# Side-chain replacements in an antibody Fv directed at FliS

The target is the bacterial flagellar secretion chaperone FliS.

Target sequence: MLCSKQQALYAYTQTRISSIEHPLDPIIMLYESSIEALGKAVEAIREKDIQRKIRYIDKAIAILEGLLSSLNTEVGGEIALNLQELYLYMIKELTTANIKNDTAKVEHVTTLLKELKEAWTQIRLEFKSNQ

Starting Fv, with VH and VL each numbered sequentially: VH: QVQLQQSGADLVRPGASVKLSCTASGFTFTISSIHWVKQRPEQGLEWIGRILLVFFFSKYAPKFQDKATLTADTSSNTAYLQLSSLTSEDTAVYYCGRRPDLDSWGQGTTLTVSS VL: DIVMTQSQKLMSTSVGDRVSITCKASQIVDNYLAWYQQKPGQSPKPLIYLASNRFTGVPDRFTGSGSGTDFTLTINNVQSDDLADYFCLQSYSTPYTFGAGTKLELK

In silico complex, binder last:
Amino acid sequence: MLCSKQQALYAYTQTRISSIEHPLDPIIMLYESSIEALGKAVEAIREKDIQRKIRYIDKAIAILEGLLSSLNTEVGGEIALNLQELYLYMIKELTTANIKNDTAKVEHVTTLLKELKEAWTQIRLEFKSNQ
Amino acid sequence: QVQLQQSGADLVRPGASVKLSCTASGFTFTISSIHWVKQRPEQGLEWIGRILLVFFFSKYAPKFQDKATLTADTSSNTAYLQLSSLTSEDTAVYYCGRRPDLDSWGQGTTLTVSS
Amino acid sequence: DIVMTQSQKLMSTSVGDRVSITCKASQIVDNYLAWYQQKPGQSPKPLIYLASNRFTGVPDRFTGSGSGTDFTLTINNVQSDDLADYFCLQSYSTPYTFGAGTKLELK
Repeated sequence: MLCSKQQALYAYTQTRISSIEHPLDPIIMLYESSIEALGKAVEAIREKDIQRKIRYIDKAIAILEGLLSSLNTEVGGEIALNLQELYLYMIKELTTANIKNDTAKVEHVTTLLKELKEAWTQIRLEFKSNQ
Repeated sequence: QVQLQQSGADLVRPGASVKLSCTASGFTFTISSIHWVKQRPEQGLEWIGRILLVFFFSKYAPKFQDKATLTADTSSNTAYLQLSSLTSEDTAVYYCGRRPDLDSWGQGTTLTVSS
Repeated sequence: DIVMTQSQKLMSTSVGDRVSITCKASQIVDNYLAWYQQKPGQSPKPLIYLASNRFTGVPDRFTGSGSGTDFTLTINNVQSDDLADYFCLQSYSTPYTFGAGTKLELK
């Protein structure tokens, strides 16, 4: 049975297109981009700028949908299924936040993304070490 | 209703190991993180670490890396804190909490390490 | 490690007063700061997350403010039920760290 870190890596092995970079680098970049977008969405809500809020929340949702559709649940095992459930939860929370202008829900999803990004970064470092 | 139910008080001898449990209900366990916190009157609250259930990936505060092991069982929605090589310094109340902002806390488990 | 300093260990107040409890981080933690209330023999009760948001069920007389390094929990119209210990927590960077606490008591 693959260890959980190998399962996490295999959840996204098919998303590596033609790169000499580490396979997790595009995933980590997408996380960074969604975190940035959600920060701007919170600013937009506080400024009552509805069009900017929608733009930035929609950007984060689109990134999450891309991360979701790129999962390889056949190879990634339980980790890929857990990620699928989590991304669907985040999309639901952001959709509700978009309707209700709920900065707390946006910041909640941001906290989850930061925690996941930390974990991906650690996995990236360990696989580099174990080549 | 979000609940974290912890195992009961425990009295153990120095040098032994103990495994404390934290059973979750009222939220989706597999997409959450469970954090563990140690409380002693003179040392206050100390974050031990957390297990991220999506990956079953644990992160520890440096002072607990050789003391604590965090695991979980998704079939029973239970997180575990195992403490090894117990000493009197491990006598404390141990809490589990949900998420980095600890938006729910267990009731605490009192561990007494006594010779 | 980020050190969280609550400079007031003990604060005396009267019912009806307004009190401010401070928490200072040794480094920037943006708004990843939470506040907790704890009474003897009980687990901590969540009050504030992300510097300024009340957890569900927390009375609006509790307000959180600040960002970066300097944070304040303000209790308006203090009631006898508010007499407890108050702790801050940063969740910006691991290891997460707590302040040493501020005990609020009656004069």

All structures and binding effects described here are computed, and none has been tested by experiment.

## VL Y32N

The first design replaces VL Tyr32, a CDR-L1 residue that rests against Lys114 of FliS. Set against the starting Fv, our current lead, the Y32N variant is predicted to bind about equally well.

The shorter asparagine only grazes Lys114, and VL Asn53 loses its hydrogen bond to FliS Glu107. Neither contact seems essential. The lead stays as it is.

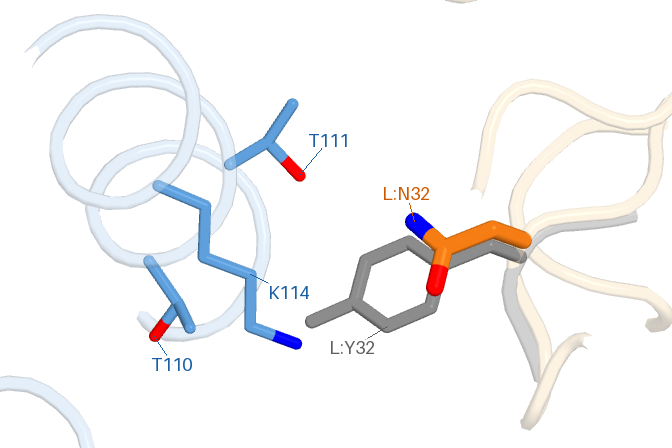
VL Y32N, with the old side chain in gray, the new one in orange, and FliS Thr110, Thr111 and Lys114 in blue. In every panel, a dashed line is a polar contact in that particular model; the text follows the consensus of the predictions, so the two can differ.

## VH R50I/P100L and VL Y96E

VH Arg50, in CDR-H2, forms salt bridges with FliS Glu115 and Glu118. VH Pro100, in CDR-H3, lies against Thr111 and Glu115, and VL Tyr96, in CDR-L3, brushes Glu115. The predicted outcome of replacing all three is a large loss of affinity.

The complex can no longer be modeled reliably, so the new contacts are unknown. Removing a positive charge and adding a negative one beside an acidic patch is a plausible cause, although the replacements cannot be judged separately. None is kept.

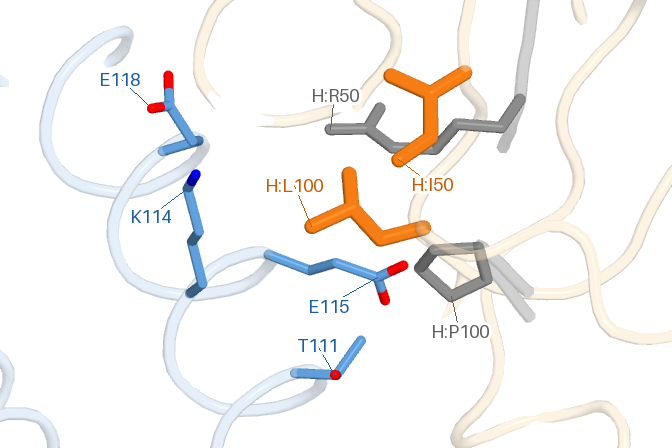
VH R50I/P100L near FliS Thr111, Lys114, Glu115 and Glu118.

## VH I31L/F55Y

VH Ile31, in CDR-H1, touches FliS Glu85, Leu86 and Tyr89. VH Phe55, in CDR-H2, sits in a hydrophobic pocket lined by the target's Ala8, Ile79, Leu83, Leu116, Ala119 and Trp120, and makes a backbone hydrogen bond with Ser4. According to the prediction, I31L/F55Y makes the binder worse at holding the target.

VH Leu31 misses Tyr89. VH Tyr55 gains a hydrogen bond to Trp120 but loses Ser4 and Ala8. The links from VH Thr30 to Glu85 and from VH Val54 to Leu116 also disappear. Burying a hydroxyl among nonpolar residues may cost more than its hydrogen bond repays. The pair is set aside.

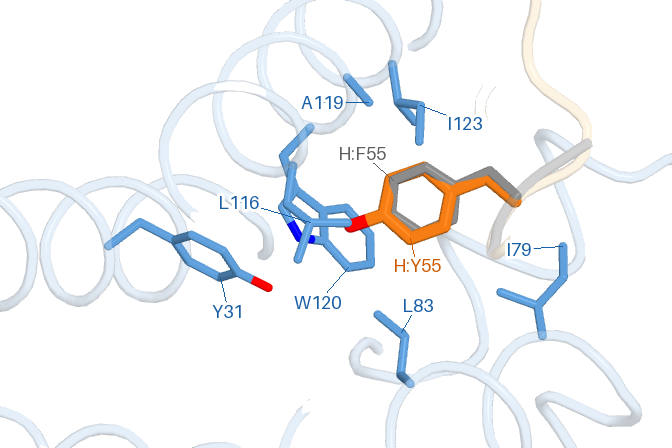
VH F55Y among FliS Ile79, Leu83, Leu116, Ala119 and Trp120.

## VH I31M

Here only VH Ile31 changes, trading its branched side chain for a flexible one beside FliS Glu85, Leu86 and Tyr89. Following I31M, the modeled complex shows essentially unchanged binding.

Methionine reaches the same residues, which suggests that this surface accepts more than one nonpolar shape. VH Thr30 releases Glu85, VH Val54 releases Leu116 and VL Asn53 releases Glu107, with little apparent cost. The current lead keeps isoleucine.

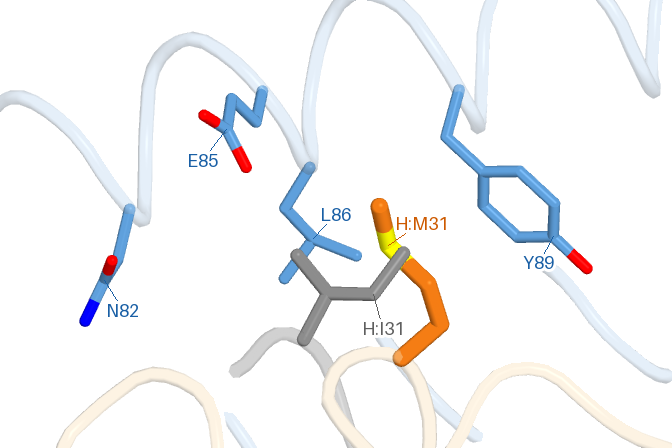
VH I31M beside FliS Glu85, Leu86 and Tyr89.

## VH I31L

Leucine now stands alone in place of VH Ile31, the partner of FliS Glu85, Leu86 and Tyr89. Predicted engagement of the target persists at about the same level.

Leucine preserves these contacts, although VH Thr30 and Val54 again let go of Glu85 and Leu116, and VH Phe56 leaves Glu78. Because I31L is tolerated by itself, the earlier decline probably comes from F55Y, alone or through the pairing. The lead is unchanged.

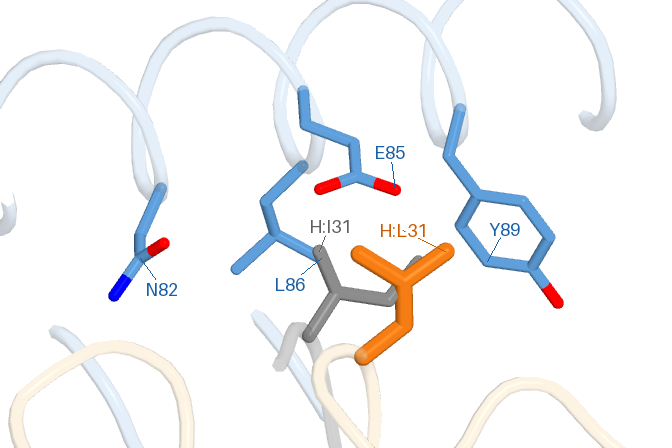
VH I31L beside FliS Glu85, Leu86 and Tyr89.

## VH S33T

VH Ser33, in CDR-H1, hydrogen-bonds to FliS Glu115. Threonine retains the hydroxyl and adds a methyl group. The resulting Fv is expected to be a far looser binder than the current lead.

No dependable binding geometry emerges, so contacts cannot explain the result. Perhaps there is no room for a branched side chain here: even a conservative replacement can disturb a close fit. Serine stays.

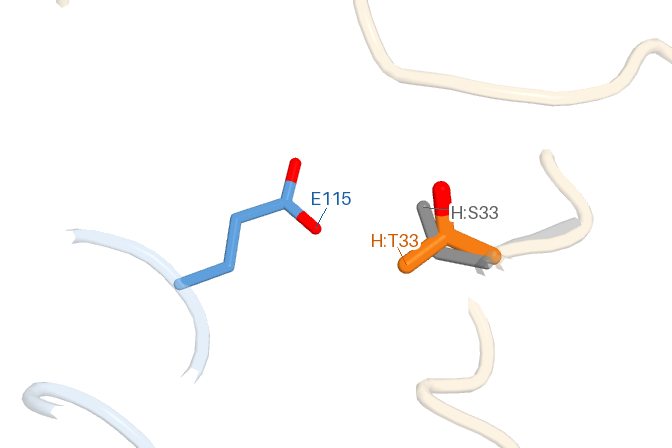
VH S33T next to FliS Glu115.

## VH T28N and VL N31K

VH Thr28, in CDR-H1, scarcely reaches FliS Glu85, while VL Asn31, in CDR-L1, hydrogen-bonds to Glu107. Set against the current lead, the double variant is a stronger binder in the model.

VH Asn28 now hydrogen-bonds to Glu85, and VH Thr30 gives up its own bond there. VL Lys31 finds no lasting partner. The asparagine may be better placed for Glu85, or the lysine's charge may complement the acidic surface from a distance; this design cannot distinguish the two. Both replacements enter the lead.

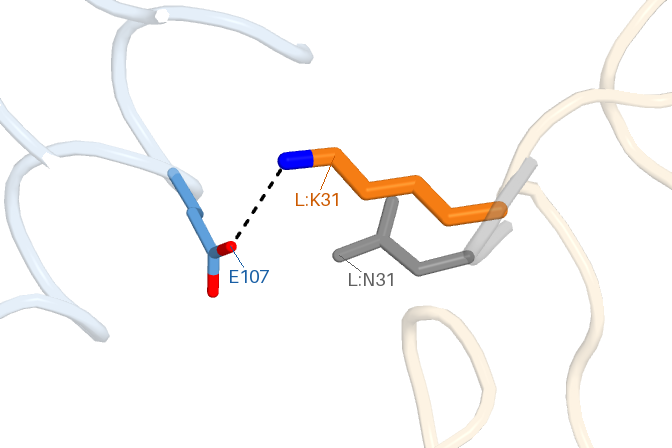
VL N31K near FliS Glu107.

## VH F55W

This replacement puts a larger ring system where VH Phe55 fills the pocket around FliS Ile79, Leu83, Leu116 and Trp120. The predicted outcome is no appreciable change in affinity.

Tryptophan keeps the phenylalanine's contacts and extends to Ile123, while VH Leu52 loses touch with Leu116. The pocket seems able to accommodate extra bulk without rewarding it. F55W is not carried forward.

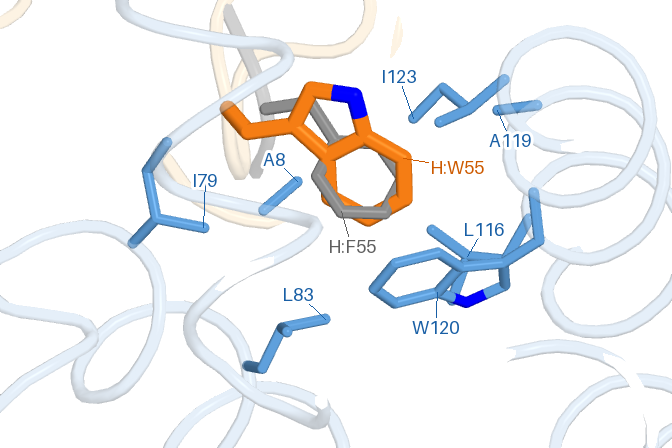
VH F55W among FliS Ala8, Ile79, Leu83, Leu116, Ala119, Trp120 and Ile123.

## VL L33V

VL Leu33 belongs to CDR-L1 but has no persistent contact with FliS. According to the prediction, L33V leaves the binder about as good at holding the target as before.

Valine is likewise out of contact, and the smaller side chain presumably leaves the loop much as it was. The current lead retains leucine.

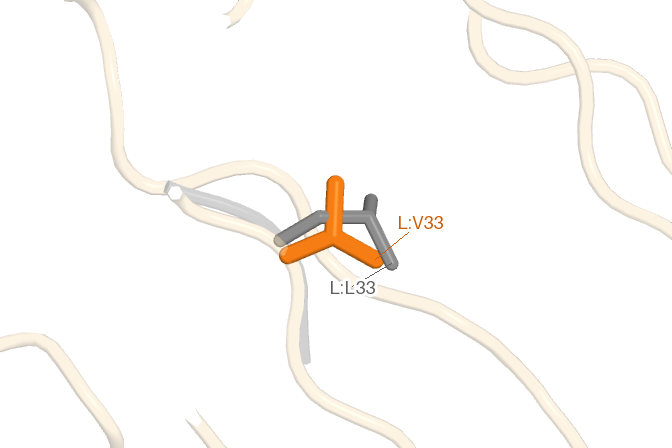
VL L33V, with no FliS residue close enough to be drawn.

## VH S58A/P100W and VL K31N

VH Pro100 lies against FliS Thr111 and Glu115. Neither VH Ser58, in CDR-H2, nor VL Lys31 makes a steady contact, and K31N restores the starting residue. Following these replacements, the complex shows improved predicted binding.

VH Trp100 packs against His108 and Thr111 and hydrogen-bonds to His108. VL Asn31 recovers its bond to Glu107, while VH Ala58 stays out of contact. Elsewhere, VH Phe55 gains Ile123 and VH Phe56 gains Ser4 and Ile79. VH Ser33 and His35 lose their bonds to Glu115, and VH Leu52 leaves Leu116.

Tryptophan's broad ring and hydrogen-bond donor offer a plausible explanation, but its share is not isolated. This design becomes the current lead.

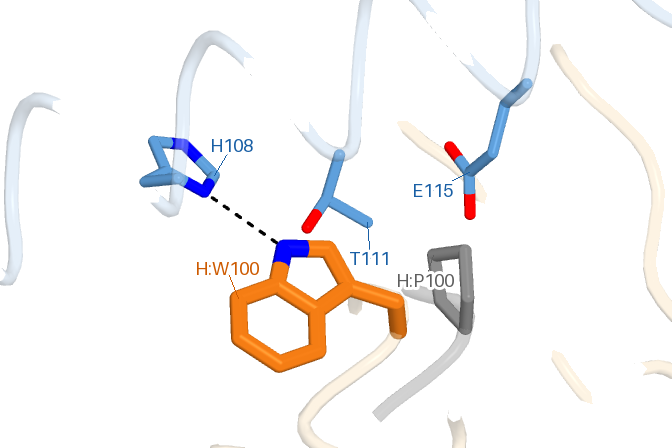
VH P100W beside FliS His108, Thr111 and Glu115.

## VH F55M

VH Phe55 now touches FliS Ala8, Ile79, Leu83, Leu116, Ala119, Trp120 and Ile123, and keeps its backbone bond to Ser4. With methionine in its place, predicted engagement of the target strengthens.

VH Met55 contacts only Leu116, Ala119 and Trp120, while neighboring VH Phe56 exchanges Ser4 for Glu78. The reduced contact does not explain the gain. A flexible, nonpolar side chain may settle into the pocket with less strain than a rigid ring. F55M joins the lead.

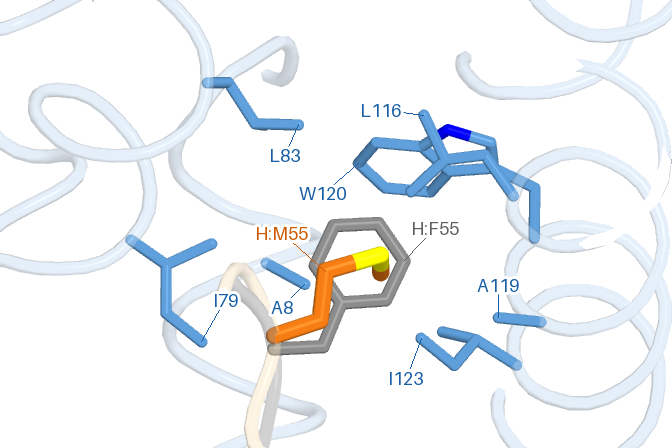
VH F55M in the pocket formed by FliS Ala8, Ile79, Leu83, Leu116, Ala119, Trp120 and Ile123.

## VH T30H/F56Q

In the current lead, VH Thr30 of CDR-H1 rests on FliS Asn82, and VH Phe56 of CDR-H2 covers Glu78 and Ile79. With T30H/F56Q, the Fv is expected to bind about as tightly as the lead.

VH His30 keeps Asn82 and adds packing and a hydrogen bond with Glu85. VH Gln56 merely skims Ser4, and VH Val54 loses its backbone bond to Asn82. Gains and losses may cancel, and neither replacement is adopted.

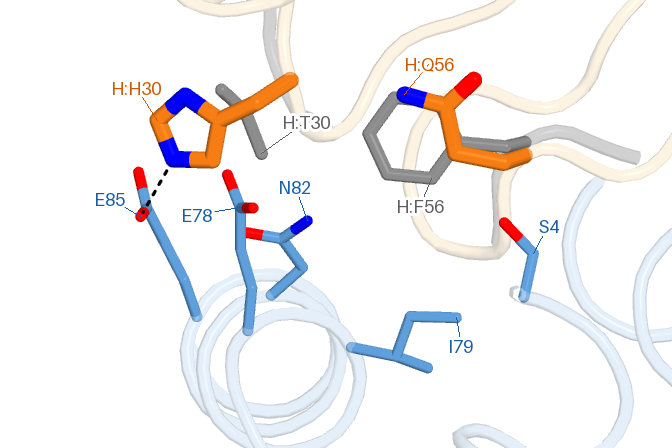
VH T30H/F56Q near FliS Ser4, Glu78, Ile79, Asn82 and Glu85.

## VH I31V/F56N

This design shortens VH Ile31, which meets FliS Glu85, Leu86 and Tyr89, and removes the VH Phe56 ring from Glu78 and Ile79. Compared with the current lead, the variant is a weaker predicted binder.

VH Val31 falls short of Tyr89. VH Asn56 leaves its former partners to contact and hydrogen-bond with Ser4. Both positions surrender nonpolar packing, which the new bond apparently cannot make up for, though either replacement could dominate. Both are dropped.

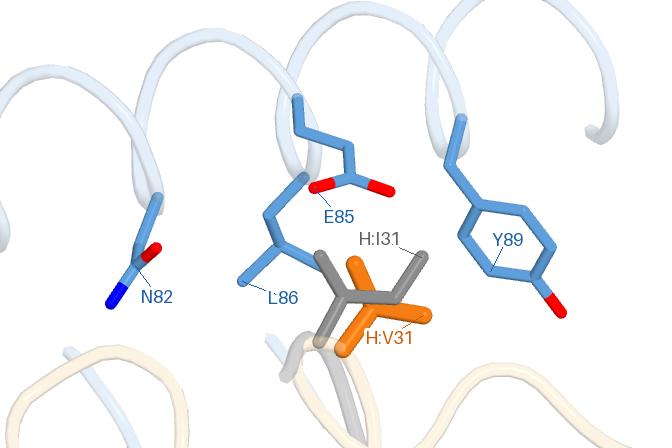
VH I31V beside FliS Glu85, Leu86 and Tyr89.

## VH V54W/F56N and VL Y96K

VH Val54, in CDR-H2, nestles against FliS Asn82, Leu83 and Leu86, with a backbone hydrogen bond to Asn82. VH Phe56 lies on Glu78 and Ile79, and VL Tyr96 lightly touches Glu115. The predicted outcome is a steep fall in affinity.

VH Trp54 keeps the valine's contacts and adds Leu116, but VH Asn56 and VL Lys96 find no stable partners. Packing is lost between VH Met55 and Leu116, VH Arg50 and Glu115, and VH Arg99 and His108. Tryptophan may crowd its neighbors, or lysine may be repelled by VH Arg50; the cause remains unresolved. The lead stands.

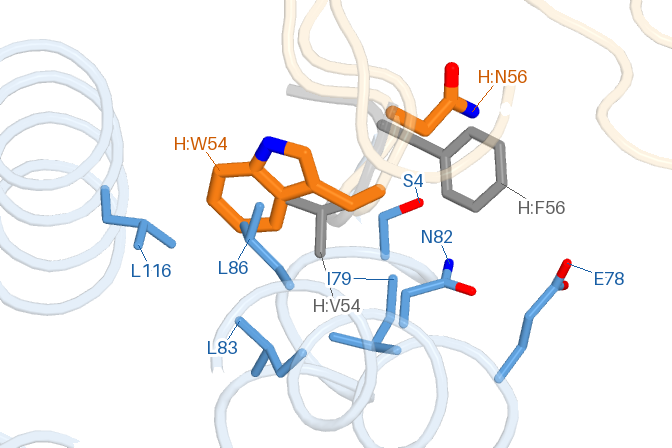
VH V54W/F56N near FliS Glu78, Ile79, Asn82, Leu83, Leu86 and Leu116.

## VH T30D/W100N and VL Y49L

VH Thr30 touches FliS Asn82, VH Trp100 engages His108 and Thr111, and the framework residue VL Tyr49 grazes Ala104. According to the prediction, these replacements make the binder much worse at holding the target.

VH Asp30 brings a negative charge close to Glu85. VH Asn100 keeps Thr111 but loses His108, VL Leu49 makes no lasting contact, and the salt bridge from VH Arg50 to Glu115 breaks. Repulsion and lost packing probably both contribute. None of the replacements is retained.

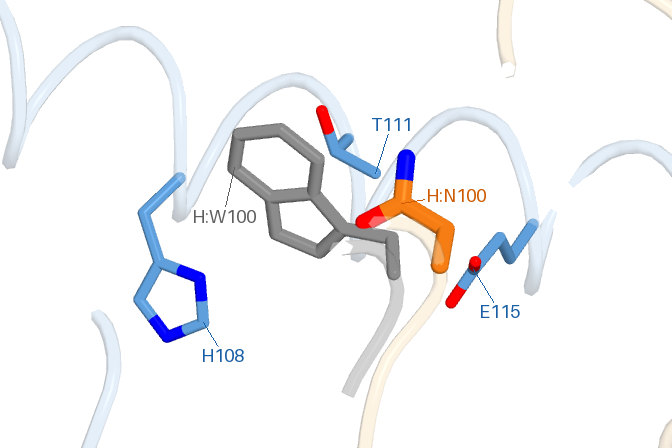
VH W100N beside FliS His108, Thr111 and Glu115.

## The resulting Fv

The best design overall carries VH T28N/F55M/S58A/P100W, with VL back at its starting sequence. It is predicted to bind far better than the starting Fv, and its interface is modeled with confidence.

Final sequence: VH: QVQLQQSGADLVRPGASVKLSCTASGFNFTISSIHWVKQRPEQGLEWIGRILLVMFFAKYAPKFQDKATLTADTSSNTAYLQLSSLTSEDTAVYYCGRRWDLDSWGQGTTLTVSS VL: DIVMTQSQKLMSTSVGDRVSITCKASQIVDNYLAWYQQKPGQSPKPLIYLASNRFTGVPDRFTGSGSGTDFTLTINNVQSDDLADYFCLQSYSTPYTFGAGTKLELK

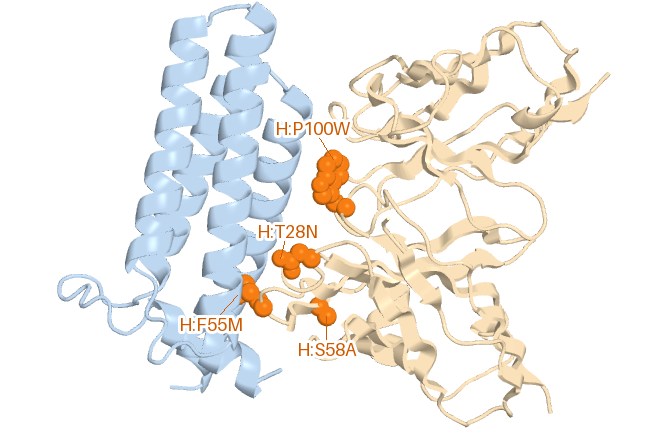
The final complex, with FliS in pale blue, the Fv in pale orange and the side chains that differ from the start as orange spheres.

## What FliS wants from a binder

The predictions favor a nonpolar CDR-H2 tip set against the target's helices. At VH position 55, methionine is preferred against FliS Leu116, Ala119 and Trp120, and it is the only improvement isolated by a single replacement. VH Val54 and Phe56 extend this surface over Leu83, Leu86 and Ile79. VH position 31 suits a hydrophobic residue long enough to reach Tyr89: isoleucine, leucine or methionine.

Around this core, the favored designs pair VH Arg50 and Lys59 with FliS Glu115 and Glu118, and place VH Arg99 and Trp100 against His108. Neutral hydrogen-bond donors serve the outer glutamates, with VH Asn28 at Glu85 and VL Asn31 and Tyr32 at Glu107.

The clearest thing to avoid is threonine in place of VH Ser33. Designs with several replacements also argue, less directly, against acidic residues near Glu85 or Glu115, loss of VH Arg50, tyrosine at VH 55, tryptophan at VH 54, lysine at VL 96, and asparagine at VH 56 or 100. Throughout, the predictions favor complementary shape and charge over simply adding contacts.